# A nanobody against a DUF2063 domain

An aspartate sits on one helix of this site, an acidic side chain beside a patch of methionine, leucine and aromatic residues. The target is a DUF2063 domain-containing protein from Verrucomicrobiaceae, and the sequence may represent a single domain. All structures and binding effects described here were computed, and none was measured.

Target: MTSSEARELSHLLARIGAHLDQSVAFVHDHDTPENFIEYRRAVGKLMGDMFLDVMTPLYHRFPELLPDYLQGPHEIPAAAYLPSFYTPKPVTSTSQERGLEGT

Starting nanobody: QVQLVEYGGGSVQAGGYLRLSCVASGSIGFIVKMGWYRQAPGKERELVASIIVDGITNYADSVKGRFTISRDNAKNTVYLQMNSLKPEDTAVYYCAATRFGLGGTSYWGQGTQVTVSS

Modelled complex:
């Protein structure tokens, strides 16, 4: 696998992760608290396993792809995350104002 | 929909210890990195410790050997054990979390006061 092919795969994996995370926000907004807690736990495990067992080995083979938020050299372009599945509903709070990027 | 809440701050005498915890709640599926920052009056916020989901840690030089960061990935919770506390550790301690799946968006707690007196 070339560096270019690995970049393509890494962007797909980032998008899959974003979609799984968006699905958690979707369930939070549209289902009962009880169903949400179970869903978040299960999907959180899937996302963690994907990061540790799939993405981390790829970054080891292609360290130029390690994302900047993990202190790597690669800035994932915003377009790699499109199309989105779900944008969480806006919430106003002091903690979110400090760290939240727009939705 | 996403909140970070810090626990365990307070006042302690020099040489003492405190354990901070931070719980991430809400519509977040997976947190790839969690950490602690602190800000003393008149100073810039500085990294204290961070931990990523695979266990890799990073510590500020000023706390190495005294502070230990750990996390419970299943609970989206991070802990900071602070031993051998000094007056210069006095600050507001902020929890931070980097979300997987939204381009690495970071969230911050409101902070908890730690005061170390002689």
């Amino acid at each position: 696998m070339t560096s270019s092919e690995a970049r393509e795969l890494s962007h797909l994996l980032a998008r899959i992760g974003a979609h799984l995370d968006q699905s958690v926000a979707f369930v939070h907004d549209h289902d009962t608290p009880e169903n949400f807690i179970e869903y978040r736990r299960a999907v959180g495990k899937l996302m963690g396993d994907m990061f540790l067992d799939v993405m981390t080995p790829l970054y080891h083979r292609f360290p130029e792809l390690l994302p900047d938020y993990l202190q790597g050299p690669h800035e994932i372009p915003a377009a790699a995350y499109l199309p989105s599945f779900y944008t969480p509903k806006p919430v106003t709070s002091t903690s979110q104002e400090r760290g939240l990027e727009g939705t | 929909q996403v909140q970070l809440v810090e626990y365990g701050g307070g006042s302690v005498q020099a040489g003492g210890y405190l354990r901070l915890s931070c719980v991430a709640s809400g519509s977040i599926g997976f947190i790839v990195k969690m950490g602690w920052y602190r800000q003393a009056p008149g100073k810039e916020r500085e990294l204290v410790a961070s931990i990523i989901v695979d266990g890799i840690t990073n510590y500020a030089d000023s706390v190495k050997g005294r502070f230990t960061i750990s996390r419970d990935n299943a609970k989206n919770t991070v802990y900071l054990q602070m031993n051998s506390l000094k007056p210069e550790d006095t600050a507001v301690y902020y929890c931070a979390a980097t979300r997987f799946g939204l381009g690495g968006t970071s969230y911050w707690g409101q902070g908890t006061q730690v005061t170390v007196s002689s």

Numbering is sequential along each chain, without an antibody scheme. Swaps always refer to the nanobody, whose binding loops are CDR1, CDR2 and CDR3. Each variant was built from and compared with the current lead, and its swaps were kept only if it ranked higher.

## 1. Leu102Arg + Tyr107Phe

These CDR3 swaps gave a better predicted binder, which became the current lead. Leu102 had only grazed target Asp21, whereas the long, positively charged arginine formed a salt bridge with it. Neither aromatic at 107 kept a steady contact, so the bridge was the likelier cause, although the swaps came together.

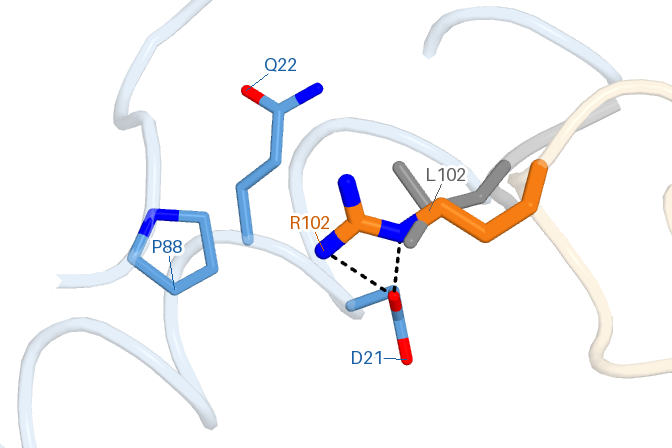
Leu102Arg near target Asp21, Gln22 and Pro88, with the old side chain gray, the new one orange and target residues blue. The close-ups each come from a single predicted structure, whose polar contacts are dashed; the text goes by what most predictions agree on, which may be fewer bonds.

## 2. Asp54Met + Gly104Thr

This variant ranked lower. In CDR2, methionine replaced a faint contact with target Leu52 by packing against target Phe51 and Thr56. In CDR3, however, position 104 lost its light touch on target Tyr69, and Arg102 lost its salt bridge, which may have outweighed the added packing.

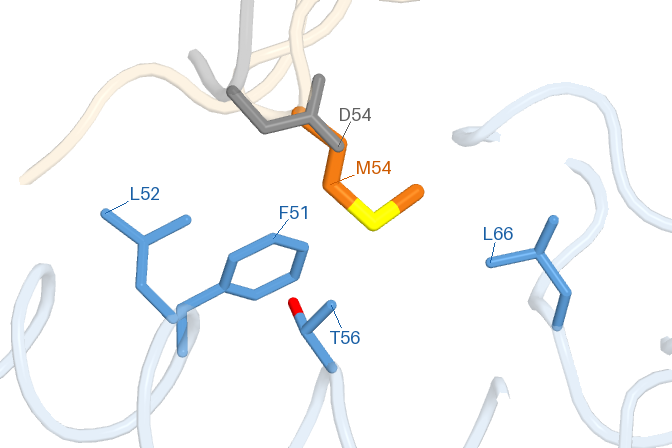
Asp54Met with target Phe51, Leu52, Thr56 and Leu66.

## 3. Phe30Ser + Val53Ile + Phe100Thr + Gly101Thr

Changing all three loops produced a far poorer predicted binder, with no reliable placement on the target. Phe30 had covered target Met47 and Gly48, while Phe100 had lain against target Gly17, Met47, Met50 and Met55. Flexible methionines mold well around aromatic rings, and small hydroxyl-bearing residues probably could not fill that space. The other swaps may also have contributed.

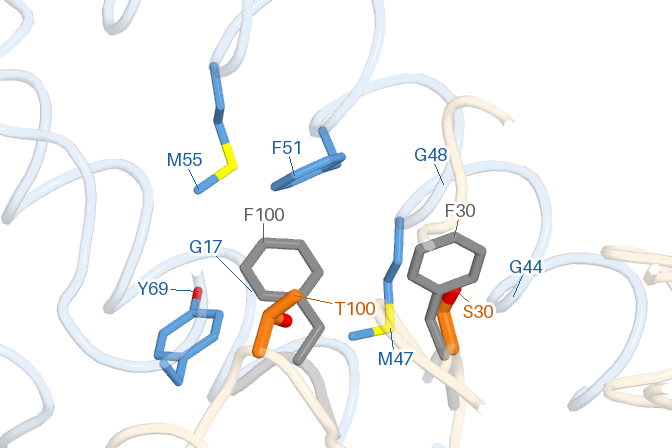
Phe100Thr and Phe30Ser with target Met47, Phe51 and Met55.

## 4. Val32Leu + Val53Leu

The variant with both leucines ranked far lower. Leu32 in CDR1 kept the valine's contacts with target Phe51 and Tyr69 and added target Leu70. Leu53 in CDR2 exchanged target Phe51 for target Leu52, and the backbone of binder Gly103 gained a hydrogen bond to target Tyr81. These contacts did not explain so large a drop.

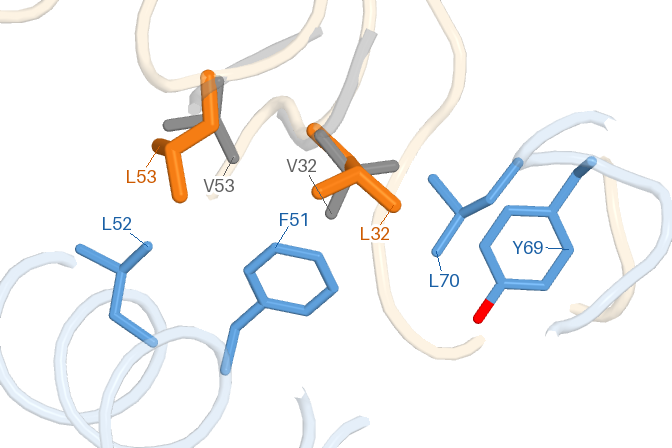
Val32Leu and Val53Leu with target Phe51, Leu52, Tyr69 and Leu70.

## 5. Val32Ser + Lys33Gln + Ile52Val + Gly104Leu

Together these swaps ranked much lower and left the binding arrangement uncertain. Val32 had rested against target Phe51 and Tyr69, and Ile52 in CDR2 against target Leu70, while Lys33 and Gly104 had been marginal. Shrinking both hydrophobic side chains plausibly weakened the packing, but no single swap could be blamed.

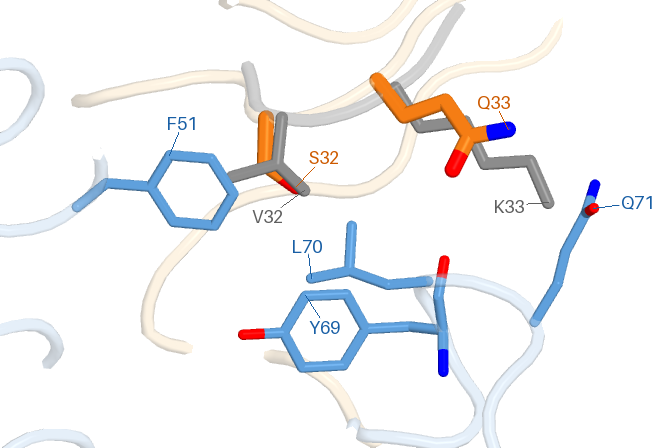
Val32Ser and Lys33Gln with target Phe51, Tyr69, Leu70 and Gln71.

## 6. Ile28Asp + Val32Pro + Asp54Thr + Arg102Leu

A far poorer predicted binder resulted, and it could not be docked convincingly. The variant removed the arginine paired with target Asp21 and put a negative charge at 28, close to that same aspartate. Proline could also have distorted CDR1 where Val32 had met the target's aromatic rings.

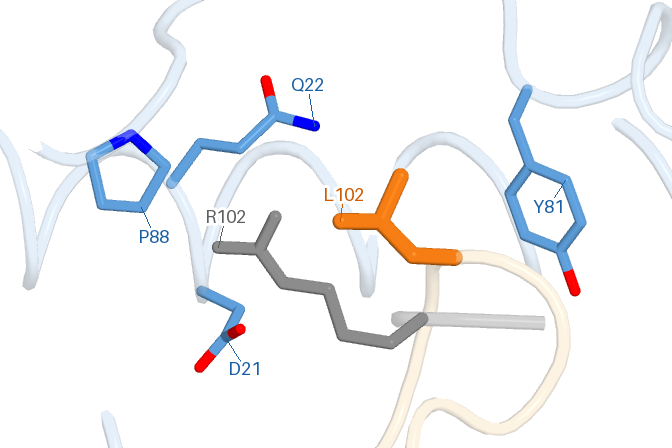
Arg102Leu with target Asp21, Gln22, Tyr81 and Pro88.

## 7. Ser27Arg + Gly29Thr

This CDR1 pair ranked far lower. Ser27 had nestled against target Ala25 and His28, and the Gly29 backbone had hydrogen-bonded to target Asp21. Arginine made a hydrogen bond to target His28, touched target Phe36 and formed a salt bridge with target Asp29. Threonine bonded to target Asp21 and met target Val24. The nanobody also shifted, so these attractive contacts may have come at the expense of overall fit.

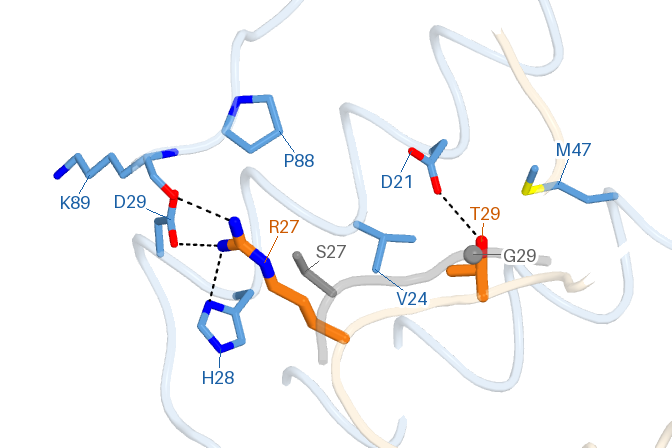
Ser27Arg and Gly29Thr with target Asp21, Val24, His28 and Asp29.

## 8. Ile28Val + Gly29Arg

These neighboring swaps made a poorer predicted binder. Valine lost the isoleucine's light contacts, and position 29 gave up its backbone bond to target Asp21 to lean on target Gly44. As the nanobody moved, Ser27 left target His28 and Phe30 left target Gly48. The space occupied by glycine may have been too tight for arginine.

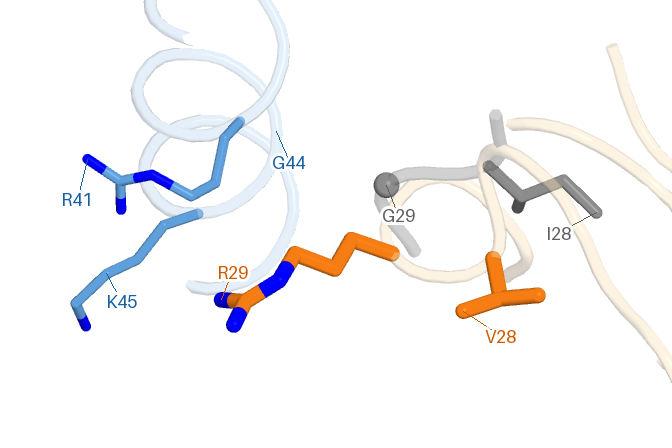
Gly29Arg and Ile28Val with target Arg41, Gly44 and Lys45, the old binder laid onto the new pose.

## 9. Ile52Glu

On its own, this CDR2 swap ranked far lower. Isoleucine had packed against target Leu70, and glutamate found no lasting partner. A carboxylate is costly to remove from water and offers little to a leucine, which suggested that this position needed hydrophobic character.

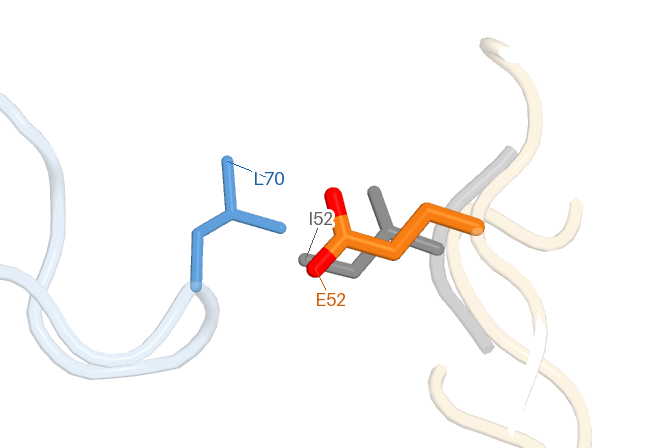
Ile52Glu beside target Leu70.

## 10. Gly26Lys + Gly29Val + Ile52Leu + Phe100Asp

The combination was a much poorer predicted binder, without a dependable model of the complex. Aspartate replaced the ring that had lain among the target's methionines, lysine brought a like charge near target Arg40, and valine added bulk where Gly29 had bonded to target Asp21. Any of these could have been harmful, and the conservative swap at 52 could not be judged separately.

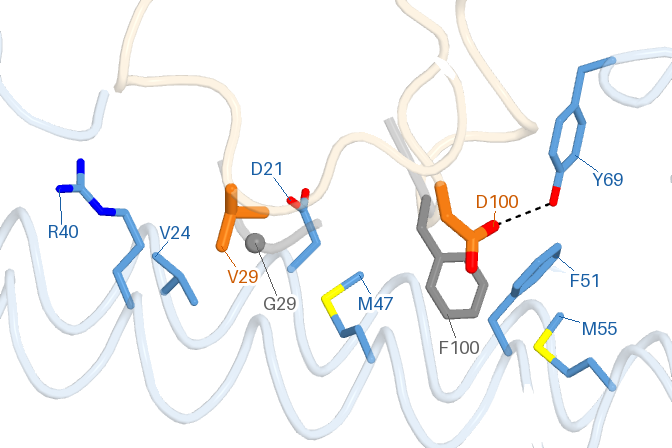
Phe100Asp and Gly29Val with target Asp21, Met47, Phe51 and Met55.

## 11. Ile28Phe

With this single CDR1 swap the design ranked higher and became the current lead. Like isoleucine, phenylalanine only brushed target Asp21, Val24 and Arg40, so the contacts did not account for the gain. The ring may have supported the shape of the loop.

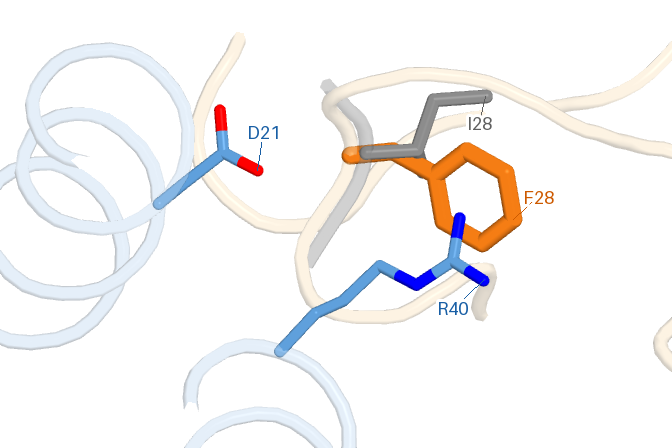
Ile28Phe near target Asp21 and Arg40.

## 12. Gly29Tyr + Phe30Arg

This variant ranked below the current lead. Tyrosine lay against target Gly44 and Lys45, without the former backbone bond to target Asp21. Arg30 kept target Met47, lost target Gly48 and formed a salt bridge with target Asp21, while Arg99 lost its own. The nanobody shifted, parting Gly26 from target Arg40 and Ser27 from target His28. The new bridge thus seemed merely to replace an old one while CDR1 was displaced.

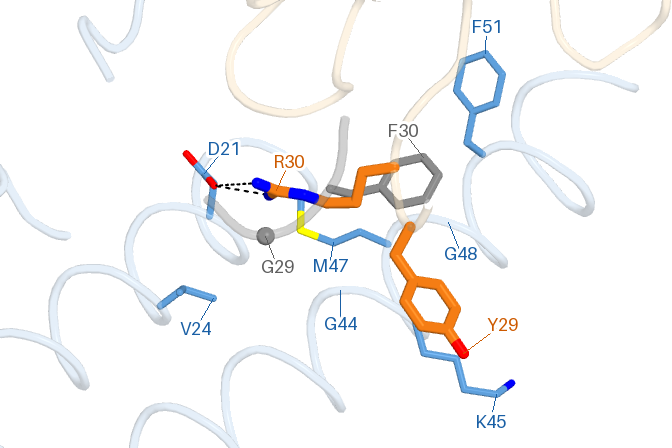
Phe30Arg and Gly29Tyr with target Asp21, Gly44, Lys45 and Met47.

## 13. Lys33Ile + Arg99Leu + Gly101Ala + Phe107Tyr

These swaps yielded a better predicted binder and were all carried into the current lead. Position 33 traded a hydrogen bond to the backbone of target Tyr69 for hydrophobic contact with target Leu70. Leu99 gave up the arginine's salt bridge to target Asp21, against which Ala101 now packed, and the restored Tyr107 made no steady contact. In a shifted pose, Phe100 gained target Phe51 and Tyr69. Better nonpolar packing may have repaid the lost polar bonds, though no swap could be credited alone.

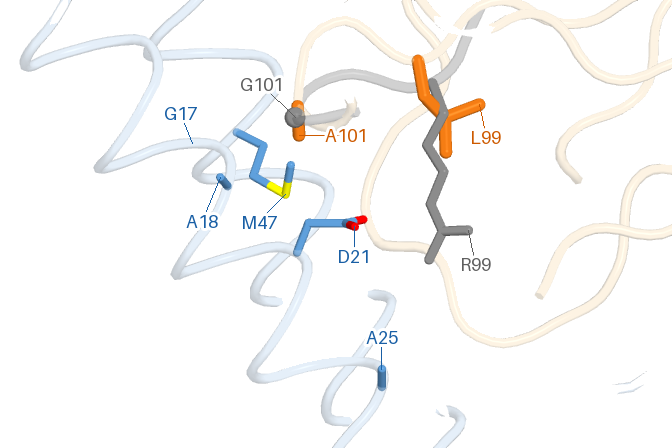
Gly101Ala and Arg99Leu with target Gly17, Ala18, Asp21 and Ala25.

## 14. Phe30Gln + Thr105Leu

The pair ranked far lower. Glutamine stayed against target Met47 and hydrogen-bonded to the backbone of target Gly44, but left target Gly48, and Val32 lost target Tyr69. Position 105 in CDR3 had no steady contact before or after. The likelier cause was therefore the missing ring, whose flat face suited a helix surface left open by glycine.

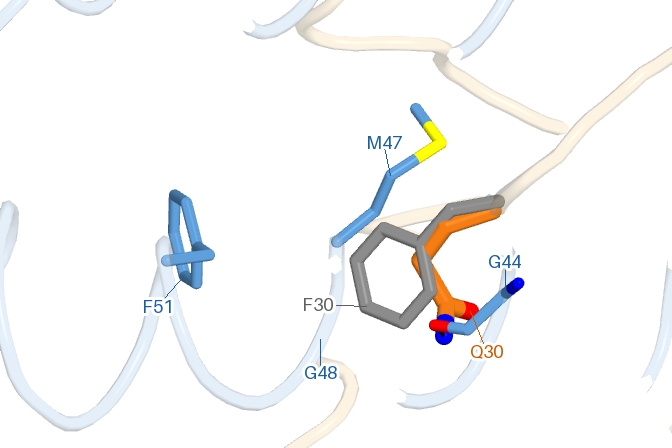
Phe30Gln with target Gly44, Met47, Gly48 and Phe51.

## 15. Arg102Leu

Restoring the original leucine made a far poorer predicted binder. The salt bridge to target Asp21 disappeared, leucine found no substitute contact, and new packing between Phe30 and target Phe51 did not compensate. This swap isolated the value of Arg102, perhaps heightened because Arg99 was no longer there to pair with the aspartate.

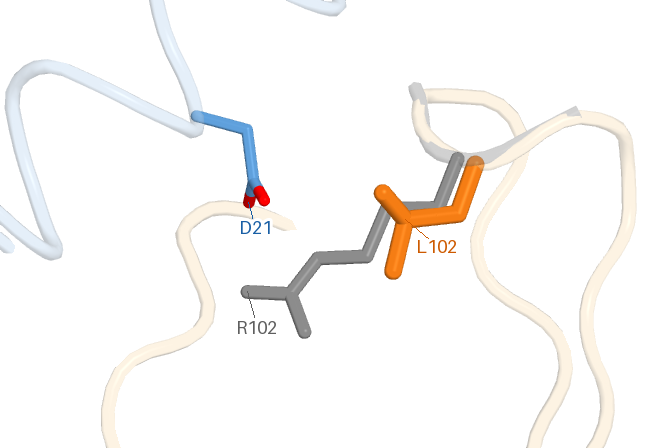
Arg102Leu beside target Asp21.

## 16. Val32Asp

The aspartate variant ranked lower. Position 32 still touched target Phe51 but lost target Tyr69, while Phe30 gained contact with target Phe51. A negative charge probably suited these aromatic rings less well than valine's compact hydrocarbon side chain.

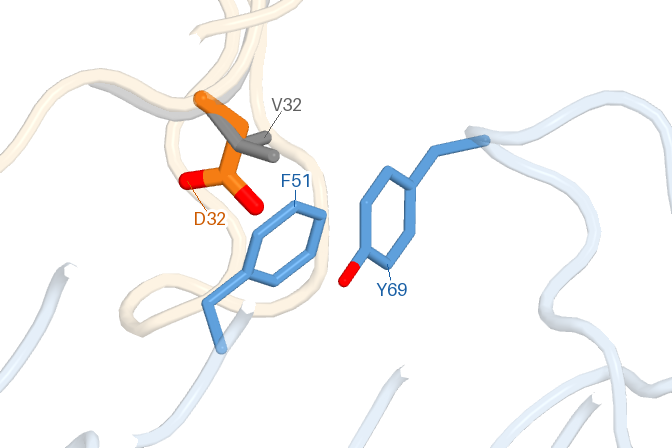
Val32Asp with target Phe51 and Tyr69.

## What the predictions favor

The best design was variant 13, a far better predicted binder than the start, with a confidently modelled interface. It carried Ile28Phe + Lys33Ile + Arg99Leu + Gly101Ala + Arg102Leu.

Final nanobody: QVQLVEYGGGSVQAGGYLRLSCVASGSFGFIVIMGWYRQAPGKERELVASIIVDGITNYADSVKGRFTISRDNAKNTVYLQMNSLKPEDTAVYYCAATLFARGGTSYWGQGTQVTVSS

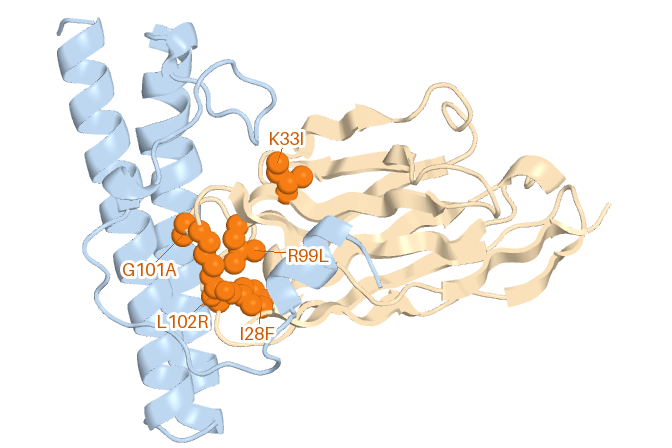
The final complex, with the target pale blue, the binder pale orange and side chains that differ from the start as orange spheres.

The predictions favored a hydrophobic interface with a well-placed positive charge. Arg102 paired with target Asp21, with Ala101 packed alongside. Aromatic rings at 30 and 100 covered the surface around target Met47, with Phe100 extending to target Met50, Phe51, Met55 and Tyr69. Valines at 32 and 53 met target Phe51, and isoleucines at 33 and 52 met target Leu70. In CDR1, small Gly26, Ser27 and Gly29 lay close to target Arg40, His28 and Asp21, respectively, and phenylalanine was preferred to isoleucine at 28 for reasons that remained unclear.

The clearest things to avoid, each shown by a single swap, were losing Arg102 and placing an acidic residue at 32 or 52. Evidence from combined swaps also argued against polar replacements for Phe30 or Phe100, any side chain at 29, and enlarging both valines to leucine.